# Nanobody replacements against the RNA polymerase sigma-24 subunit

The target was the RNA polymerase sigma-24 subunit from the Terrabacteria group, possibly a single domain of it.

Target sequence: MALLQRYMDAVARVDIDAMVELVREDVVLTMPPNPFWFTSRDAMFAFIRPNLDPASPMFVGHWRTLPVRVNGQLGMAGYLQRPGTSVFRAQLIDVLRIEDGRVAQITTFEPHLFPAFGLPMTL

Starting nanobody, numbered sequentially: QVQLVESGGGLVQAGGSLRLSCAASGFTISNADIHWYRQAPGKEREWVAAIRFFFGFTHYADSVKGRFTISRDNAKNTVYLQMNSLKPEDTAVYYCNVVRPGGTGGLENYWGQGTQVTVSS

This is the structural model for those sequences.
Amino acid sequence: MALLQRYMDAVARVDIDAMVELVREDVVLTMPPNPFWFTSRDAMFAFIRPNLDPASPMFVGHWRTLPVRVNGQLGMAGYLQRPGTSVFRAQLIDVLRIEDGRVAQITTFEPHLFPAFGLPMTL
Amino acid sequence: QVQLVESGGGLVQAGGSLRLSCAASGFTISNADIHWYRQAPGKEREWVAAIRFFFGFTHYADSVKGRFTISRDNAKNTVYLQMNSLKPEDTAVYYCNVVRPGGTGGLENYWGQGTQVTVSS
Repeated sequence: MALLQRYMDAVARVDIDAMVELVREDVVLTMPPNPFWFTSRDAMFAFIRPNLDPASPMFVGHWRTLPVRVNGQLGMAGYLQRPGTSVFRAQLIDVLRIEDGRVAQITTFEPHLFPAFGLPMTL
Repeated sequence: QVQLVESGGGLVQAGGSLRLSCAASGFTISNADIHWYRQAPGKEREWVAAIRFFFGFTHYADSVKGRFTISRDNAKNTVYLQMNSLKPEDTAVYYCNVVRPGGTGGLENYWGQGTQVTVSS
């Protein structure tokens, strides 16, 4: 089973424990063109968790995911349904580098890039 | 060096409005999460609102939703909290808080000194 599919499934069902298991402790996450980044799994998930927890006042909504290739690398296109809406809108592309069966690097891109990869802007 | 300076607090009658400012230096506010917290005397610090860089959304505590609006002005490197329909229970010291990934890849967490808001009946 491809690690990408497990990553996408964990994101879609918001299974934070599953996401943590798939990611190296020393993962690097970057968000170009933002000049700042994470170099720790714990720091990354502490930062993101409030957006993923339905009980959090910072909950962003529900996700659907599609696989994508970005310059030969494996990626995930994320679509977000905001609370109280019915449409899943393009939100991000995560490009993954995998080492030893776990995610070692995540590069997160803005949704304006979706058309370049033949991805719809809504689902 | 990161500095956060809150201003705009004061005394206001119930039903009134105030606009708090959090002026930042040493980083660009569009690259960070900005939160407002408040602490009333004898109470624990309470989260009020956030504008987050990761998804770009704004978020509010239920107690202030519909009355408070967080916004930012990138040109002035300043975040605002517009507080409308103020109630006596909004009386507190309001703190600006910045959370961002550091240049070395860790999290950085900065607080301002706070600004007092007092809402009278």

All structures and binding outcomes here were computed, not measured.

## N31Y and G105K

The binder's Asn31, in CDR1, lay against target Asn34, Pro35 and Phe36, while Gly105, in CDR3, hydrogen-bonded through its backbone to target Thr39. With both replacements, predicted binding appeared enhanced, and this mutant became the parent. Tyr31 kept the same neighbors, perhaps covering them more fully. Lys105 made no steady contact, but binder Gly103 gained a backbone hydrogen bond to target Trp37.

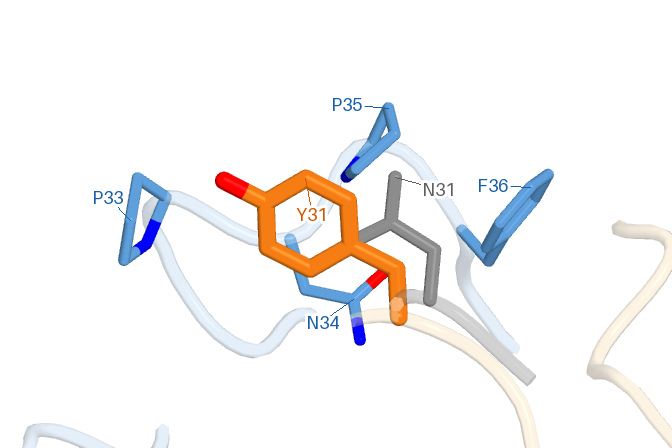
N31Y beside target Asn34, Pro35 and Phe36, with the old side chain gray, the new one orange and target residues blue. The close-ups each come from a single predicted structure, whose polar contacts are dashed; the description keeps to bonds found in a majority of the models.

## D33V and A50S

Binder Asp33, in CDR1, touched target Phe47, and Ala50, in CDR2, grazed target Met58. Judged against the parent, the mutant's predicted hold was far looser. Val33 and Ser50 met those same partners, but binder Arg52 lost its hydrogen bond to the target's Phe47 backbone, suggesting that CDR2 was disturbed.

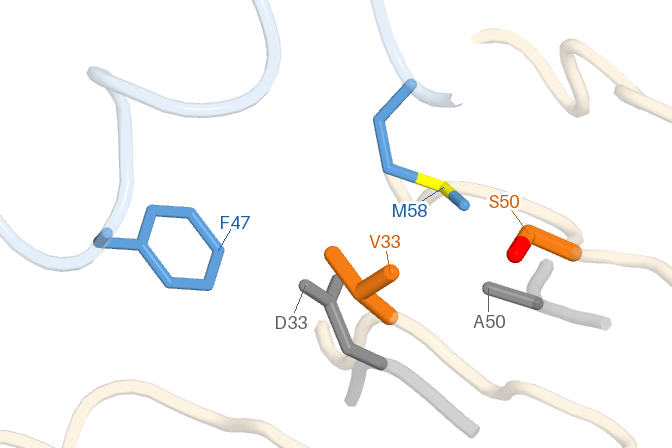
D33V and A50S with target Phe47 and Met58.

## F57D and P101E

Binder Phe57, in CDR2, rested on target Val60, Leu80, Arg82 and Gln91, and Pro101, in CDR3, on target Phe36, Trp37 and Phe38. The computed effect on binding was strongly negative. Asp57 hydrogen-bonded to target Asn51 but kept only Val60 of its old partners, and Glu101 kept only Phe38. Charges probably suited these largely nonpolar patches poorly.

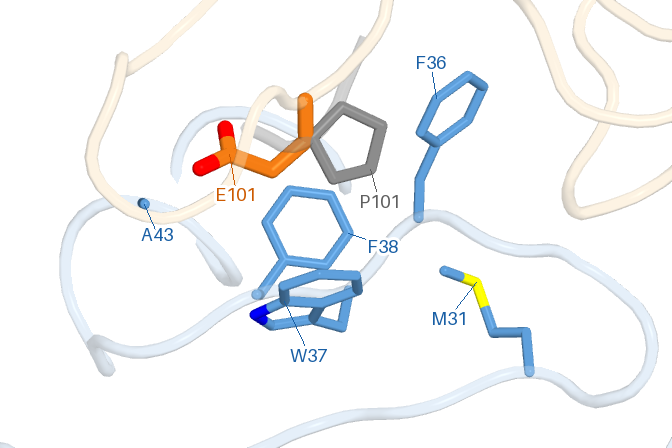
P101E with target Phe36, Trp37 and Phe38.

## D33I and G106I

Binder Asp33 contacted target Phe47, and Gly106, in CDR3, brushed target Ala43. With isoleucine at both, predicted binding went down sharply. No reliable pose emerged, so contacts could not explain the loss.

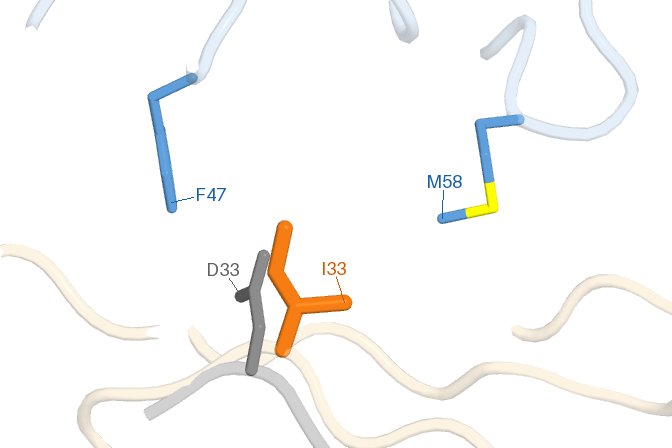
D33I with target Phe47 and Met58.

## F54A and P101K

Binder Phe54, in CDR2, leaned on target Met31, and Pro101 on the target's aromatic stretch from Phe36 to Phe38. In this mutant, modelled binding appeared greatly diminished. Ala54 touched target Phe47 instead, and Lys101 lost Phe38. A charge beside aromatic rings may again have been costly, as may the smaller side chain at 54.

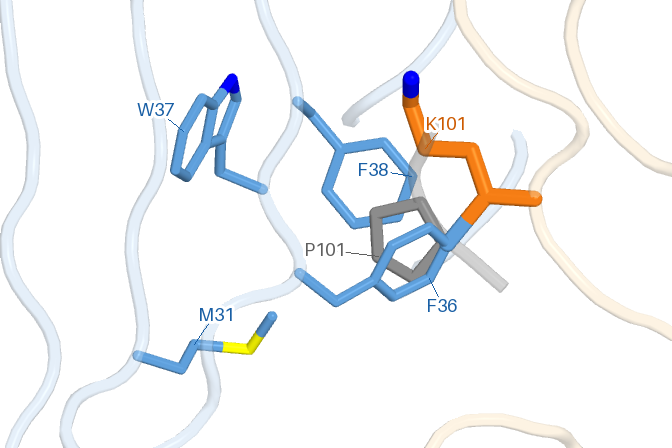
P101K with target Met31, Phe36, Trp37 and Phe38.

## R52A, F54L and P101V

Binder Arg52, in CDR2, hydrogen-bonded to target Asn51 and the Phe47 backbone, and touched Met58. Binder Phe54 met target Met31, and Pro101 the aromatic stretch. Against the parent, the predicted hold was firmer, and all three replacements were carried forward.

Ala52 gave up the hydrogen bonds, Leu54 reached target Ile48 and Asn51, and Val101 settled against target Phe38 and Phe47. Binder Asp33 and Ala50 now packed against target Met58. Nonpolar packing may have outweighed the lost bonds, though no single replacement could be credited.

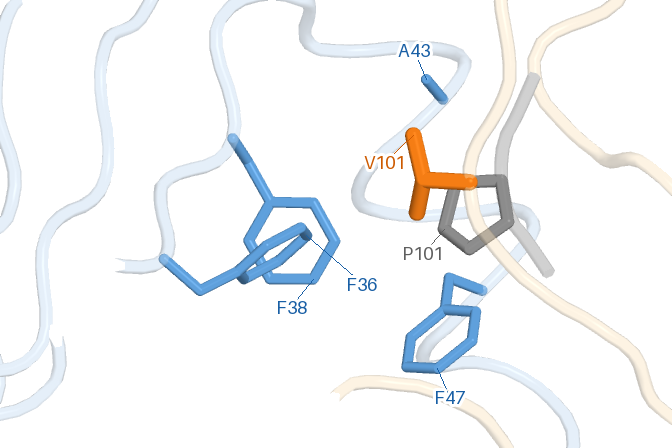
P101V with target Phe36, Phe38, Ala43 and Phe47, the parent superposed on the mutant's pose.

## H35W, F55I and F57L

Binder His35, in CDR1, touched target Met58. In CDR2, Phe55 lay on target Trp63, Gln91 and Leu92, and Phe57 on target Val60, Leu80 and Arg82. The predicted effect was strongly negative. The pose shifted: Trp35 added target Pro57, Ile55 took over Phe57's former partners, and Leu57 met target Val60 and Pro83. The two flat rings may have been anchoring the loop.

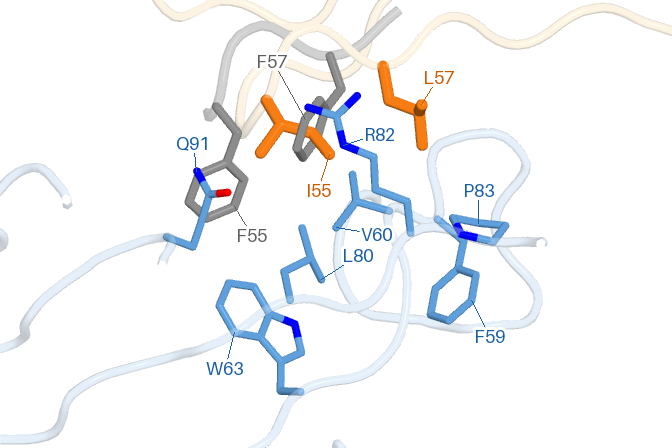
F55I and F57L with target Val60, Trp63, Leu80, Arg82 and Gln91.

## F53Y and G106A

Binder Phe53, in CDR2, sat among target Met31, Phe36 and Phe47, while Gly106 skimmed target Ala43. When both were replaced, expected binding went down. Tyr53 kept all three partners and added a hydrogen bond to target Asn34, and Ala106 had no steady contact. These contacts did not readily explain the decline.

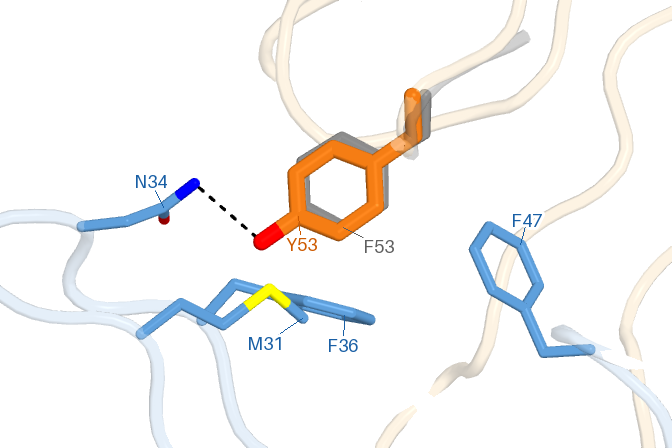
F53Y with target Met31, Asn34, Phe36 and Phe47.

## F53V and T58Y

Binder Phe53 bridged target Met31, Phe36 and Phe47, and Thr58, also in CDR2, grazed target Arg82. With these replacements, predicted binding appeared diminished. Val53 reached only Phe47, probably being too short to span the hydrophobic cluster, and Tyr58 found no lasting partner.

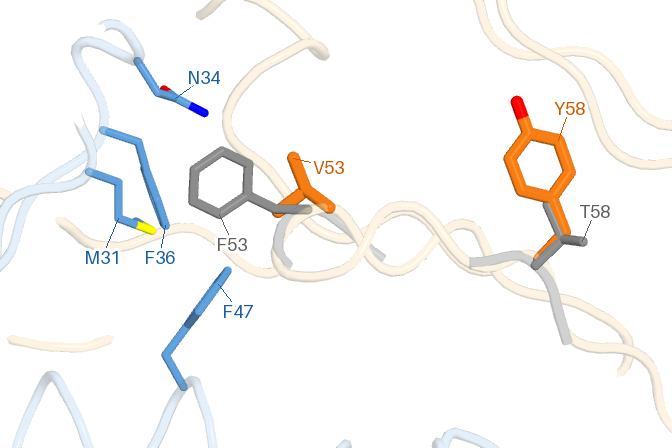
F53V and T58Y, with target Met31, Asn34, Phe36 and Phe47.

## D33L and F57L

Binder Asp33 touched target Phe47 and Met58, and Phe57 covered target Val60, Leu80 and Arg82. The mutant's computed hold was far looser than the parent's. Its pose was too uncertain to interpret, although both positions had already fared badly with aliphatic side chains.

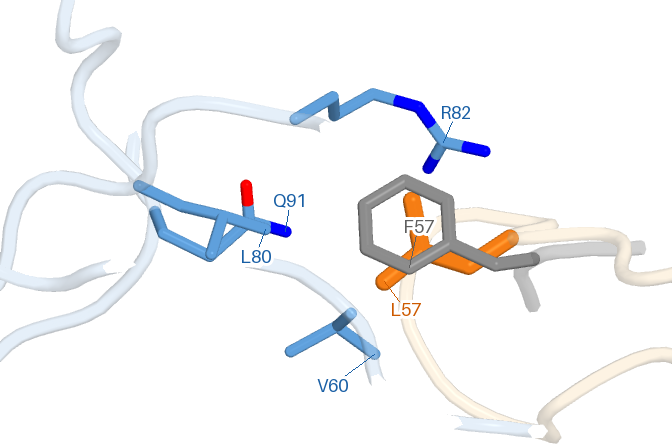
F57L with target Val60, Leu80, Arg82 and Gln91.

## H35R and V101L

Binder His35 met target Met58, and Val101 met target Phe38 and Phe47. The effect on modelled binding was strongly negative. Arg35 hardly reached Met58, while Leu101 added target Ala43 and Met44, and binder Asp33 lost target Phe47. Either the new charge or the extra bulk may have unsettled the fit.

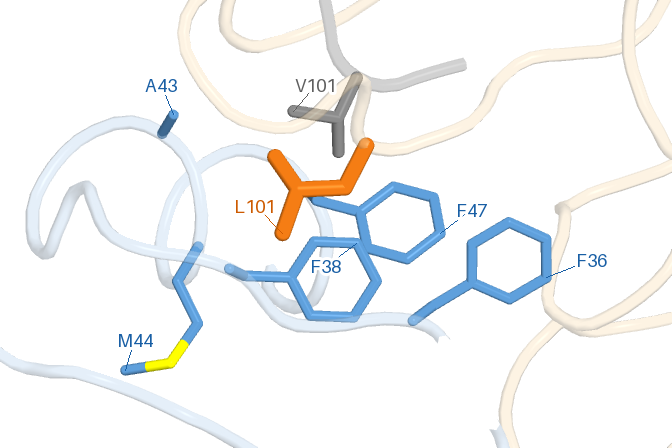
V101L with target Phe38, Ala43, Met44 and Phe47.

## Y31N and I34T

Binder Tyr31 rested on target Asn34 and Phe36, while the binder's Ile34, also in CDR1, had no steady target contact. With both replaced, predicted binding went up, and the mutant became the parent.

The restored Asn31 hydrogen-bonded to target Asn34 and kept Phe36. Binder Phe53 gained target Phe38, and binder His59 bonded to the target's Pro57 backbone. Thr34 made no steady contact, so any contribution was presumably indirect. Since both tyrosine and asparagine featured in gains, the preference at 31 may depend on its surroundings.

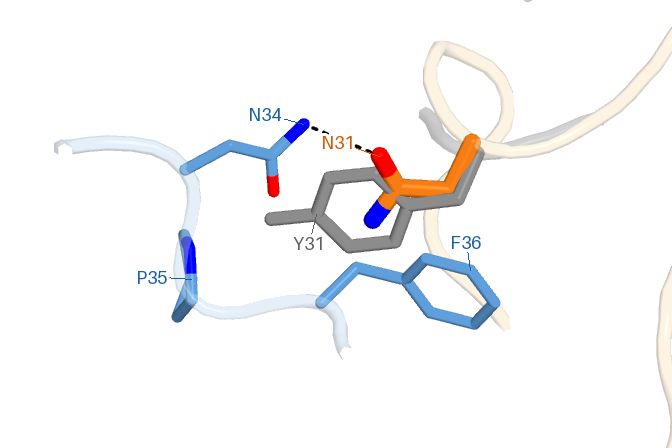
Y31N with target Asn34, Pro35 and Phe36.

## F53M and F57I

Binder Phe53 now touched target Met31, Phe38 and Phe47, and Phe57 still lay on target Val60, Leu80 and Arg82. In the presence of these replacements, computed binding appeared greatly diminished. Met53 traded Phe38 for Phe36, and Ile57 retained only Val60. Hydrophobicity alone apparently did not substitute for the rings.

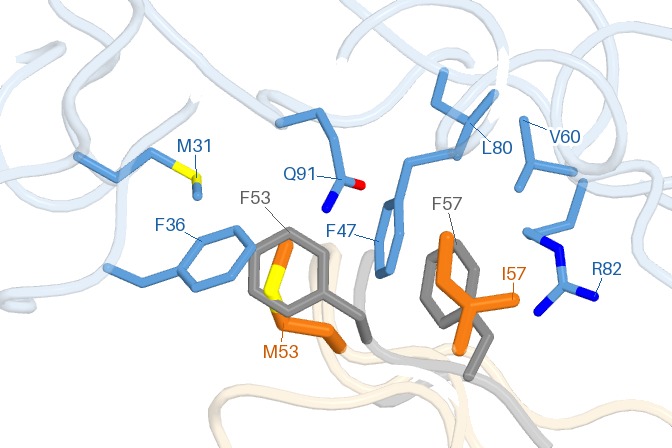
F53M and F57I with target Met31, Phe47, Val60, Leu80 and Arg82.

## D33I, F53I and F55L

Binder Asp33 and Phe53 flanked target Phe47, and Phe55 contacted target Trp63, Gln91 and Leu92. Compared with the parent, the predicted hold was much looser. No dependable pose was found, leaving the cause unresolved.

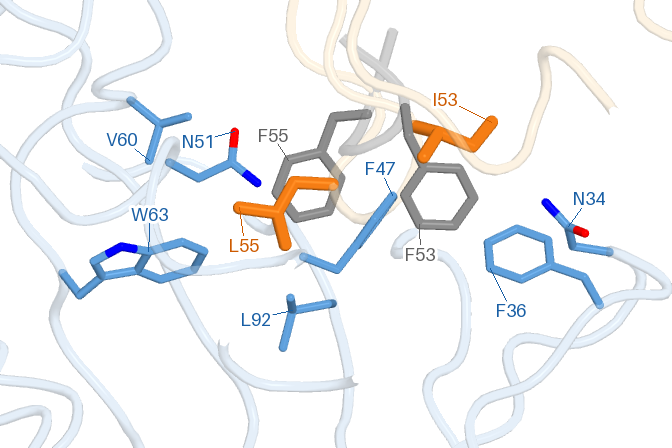
F53I and F55L with target Phe36, Phe47, Trp63 and Leu92.

## F57I and L107F

Binder Phe57 covered target Val60, Leu80 and Arg82, and Leu107, in CDR3, sat against the target helix at Ala46 and Phe47. The expected effect on binding was strongly negative. The mutant could not be placed with confidence, and because F57I had already featured in a large loss, it revealed little about position 107.

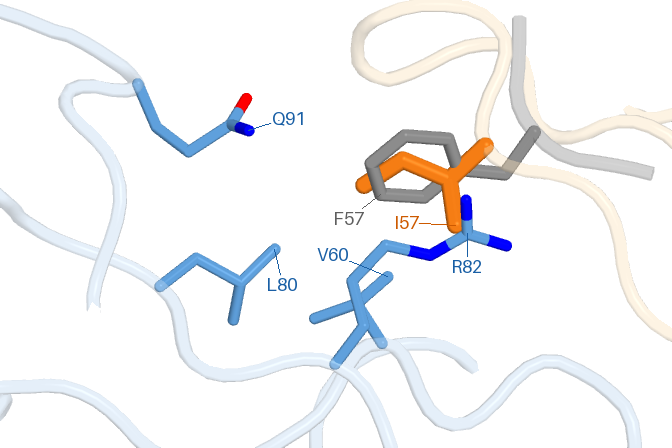
F57I with target Val60, Leu80, Arg82 and Gln91.

## A52V and F57M

Binder Ala52 lightly touched target Asn51 and Met58, and Phe57 occupied its usual patch. With these replacements, predicted binding fell steeply. Val52 pressed on Met58 and Met57 kept all of Phe57's partners, but binder Asp33 lost target Met58 and binder His59 lost its packing on target Pro57. Valine may have displaced its neighbors, or flexible methionine may have fitted less snugly than a ring.

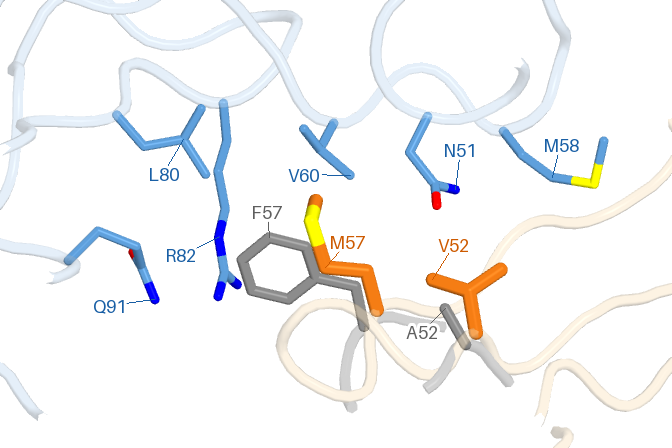
A52V and F57M with target Asn51, Met58, Val60, Leu80 and Arg82.

## F55L and V99N

Binder Phe55 lay against target Trp63, Gln91 and Leu92, and Val99, in CDR3, against target Phe47. Here, modelled binding appeared greatly diminished. Leu55 kept only Gln91, and polar Asn99 scarcely met Phe47, so lost hydrophobic packing was the likely cause.

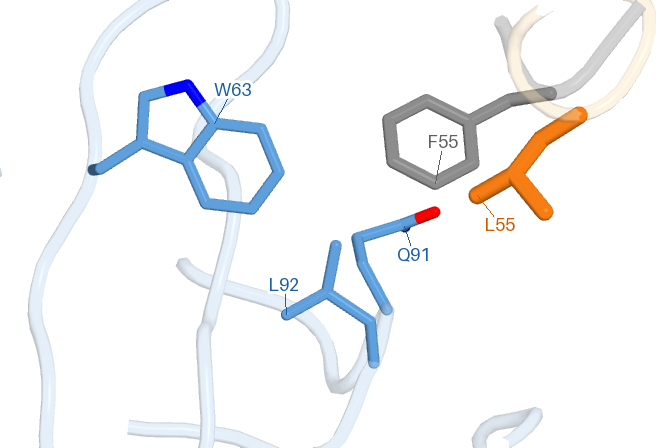
F55L with target Trp63, Gln91 and Leu92.

## F53L and L54Q

Binder Phe53 contacted target Met31, Phe38 and Phe47, and Leu54 touched target Asn51. Judged against the parent, the predicted hold was far looser. The pose was unreliable, so neither replacement could be singled out.

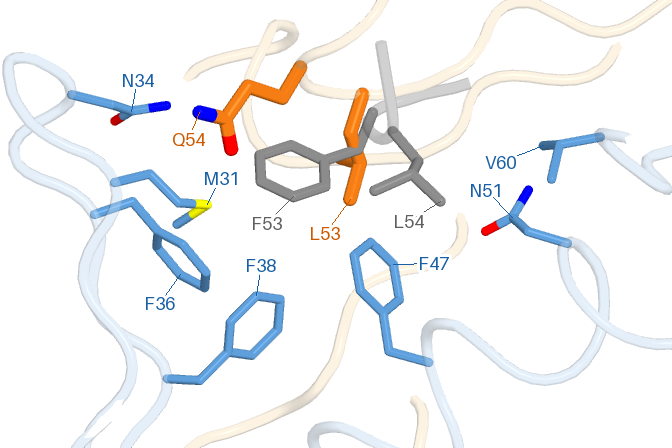
F53L and L54Q with target Met31, Phe38, Phe47 and Asn51, the mutant superposed on the parent's pose.

## What the predictions favor for this target

The best design was the Y31N and I34T mutant, with a confidently modelled interface and far better predicted binding than the start. Its net replacements were I34T, R52A, F54L, P101V and G105K.

Final sequence: QVQLVESGGGLVQAGGSLRLSCAASGFTISNADTHWYRQAPGKEREWVAAIAFLFGFTHYADSVKGRFTISRDNAKNTVYLQMNSLKPEDTAVYYCNVVRVGGTKGLENYWGQGTQVTVSS

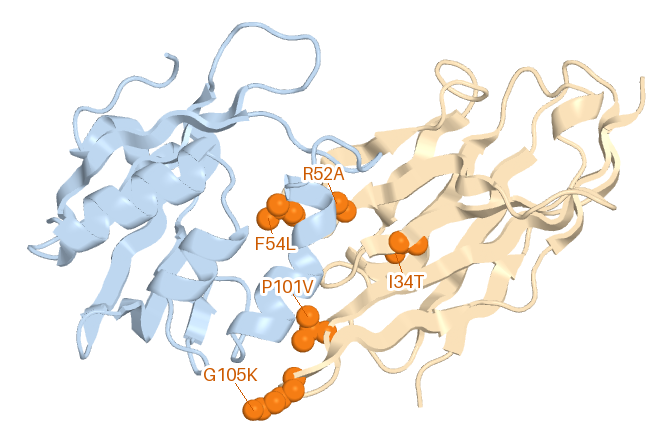
The final complex, with the target pale blue, the binder pale orange and side chains that differ from the start as orange spheres.

The predictions favored three binder phenylalanines in CDR2: Phe53 against target Met31, Phe38 and Phe47; Phe55 against target Trp63, Gln91 and Leu92; and Phe57 against target Val60, Leu80 and Arg82. Aliphatic binder residues Val99, Val101 and Leu107 completed the packing around target Phe47, with small Ala52 and nonpolar Leu54 nearby.

Polar binder residues had places too. Asn31 and His59 supplied hydrogen bonds, while Asp33 and His35 lay against target Met58.

Because replacements always came in groups, individual preferences remained inferences. Still, the predictions argued against replacing any of the three phenylalanines, making binder position 33 hydrophobic, enlarging His35 or Gly106, or putting a charge at 101.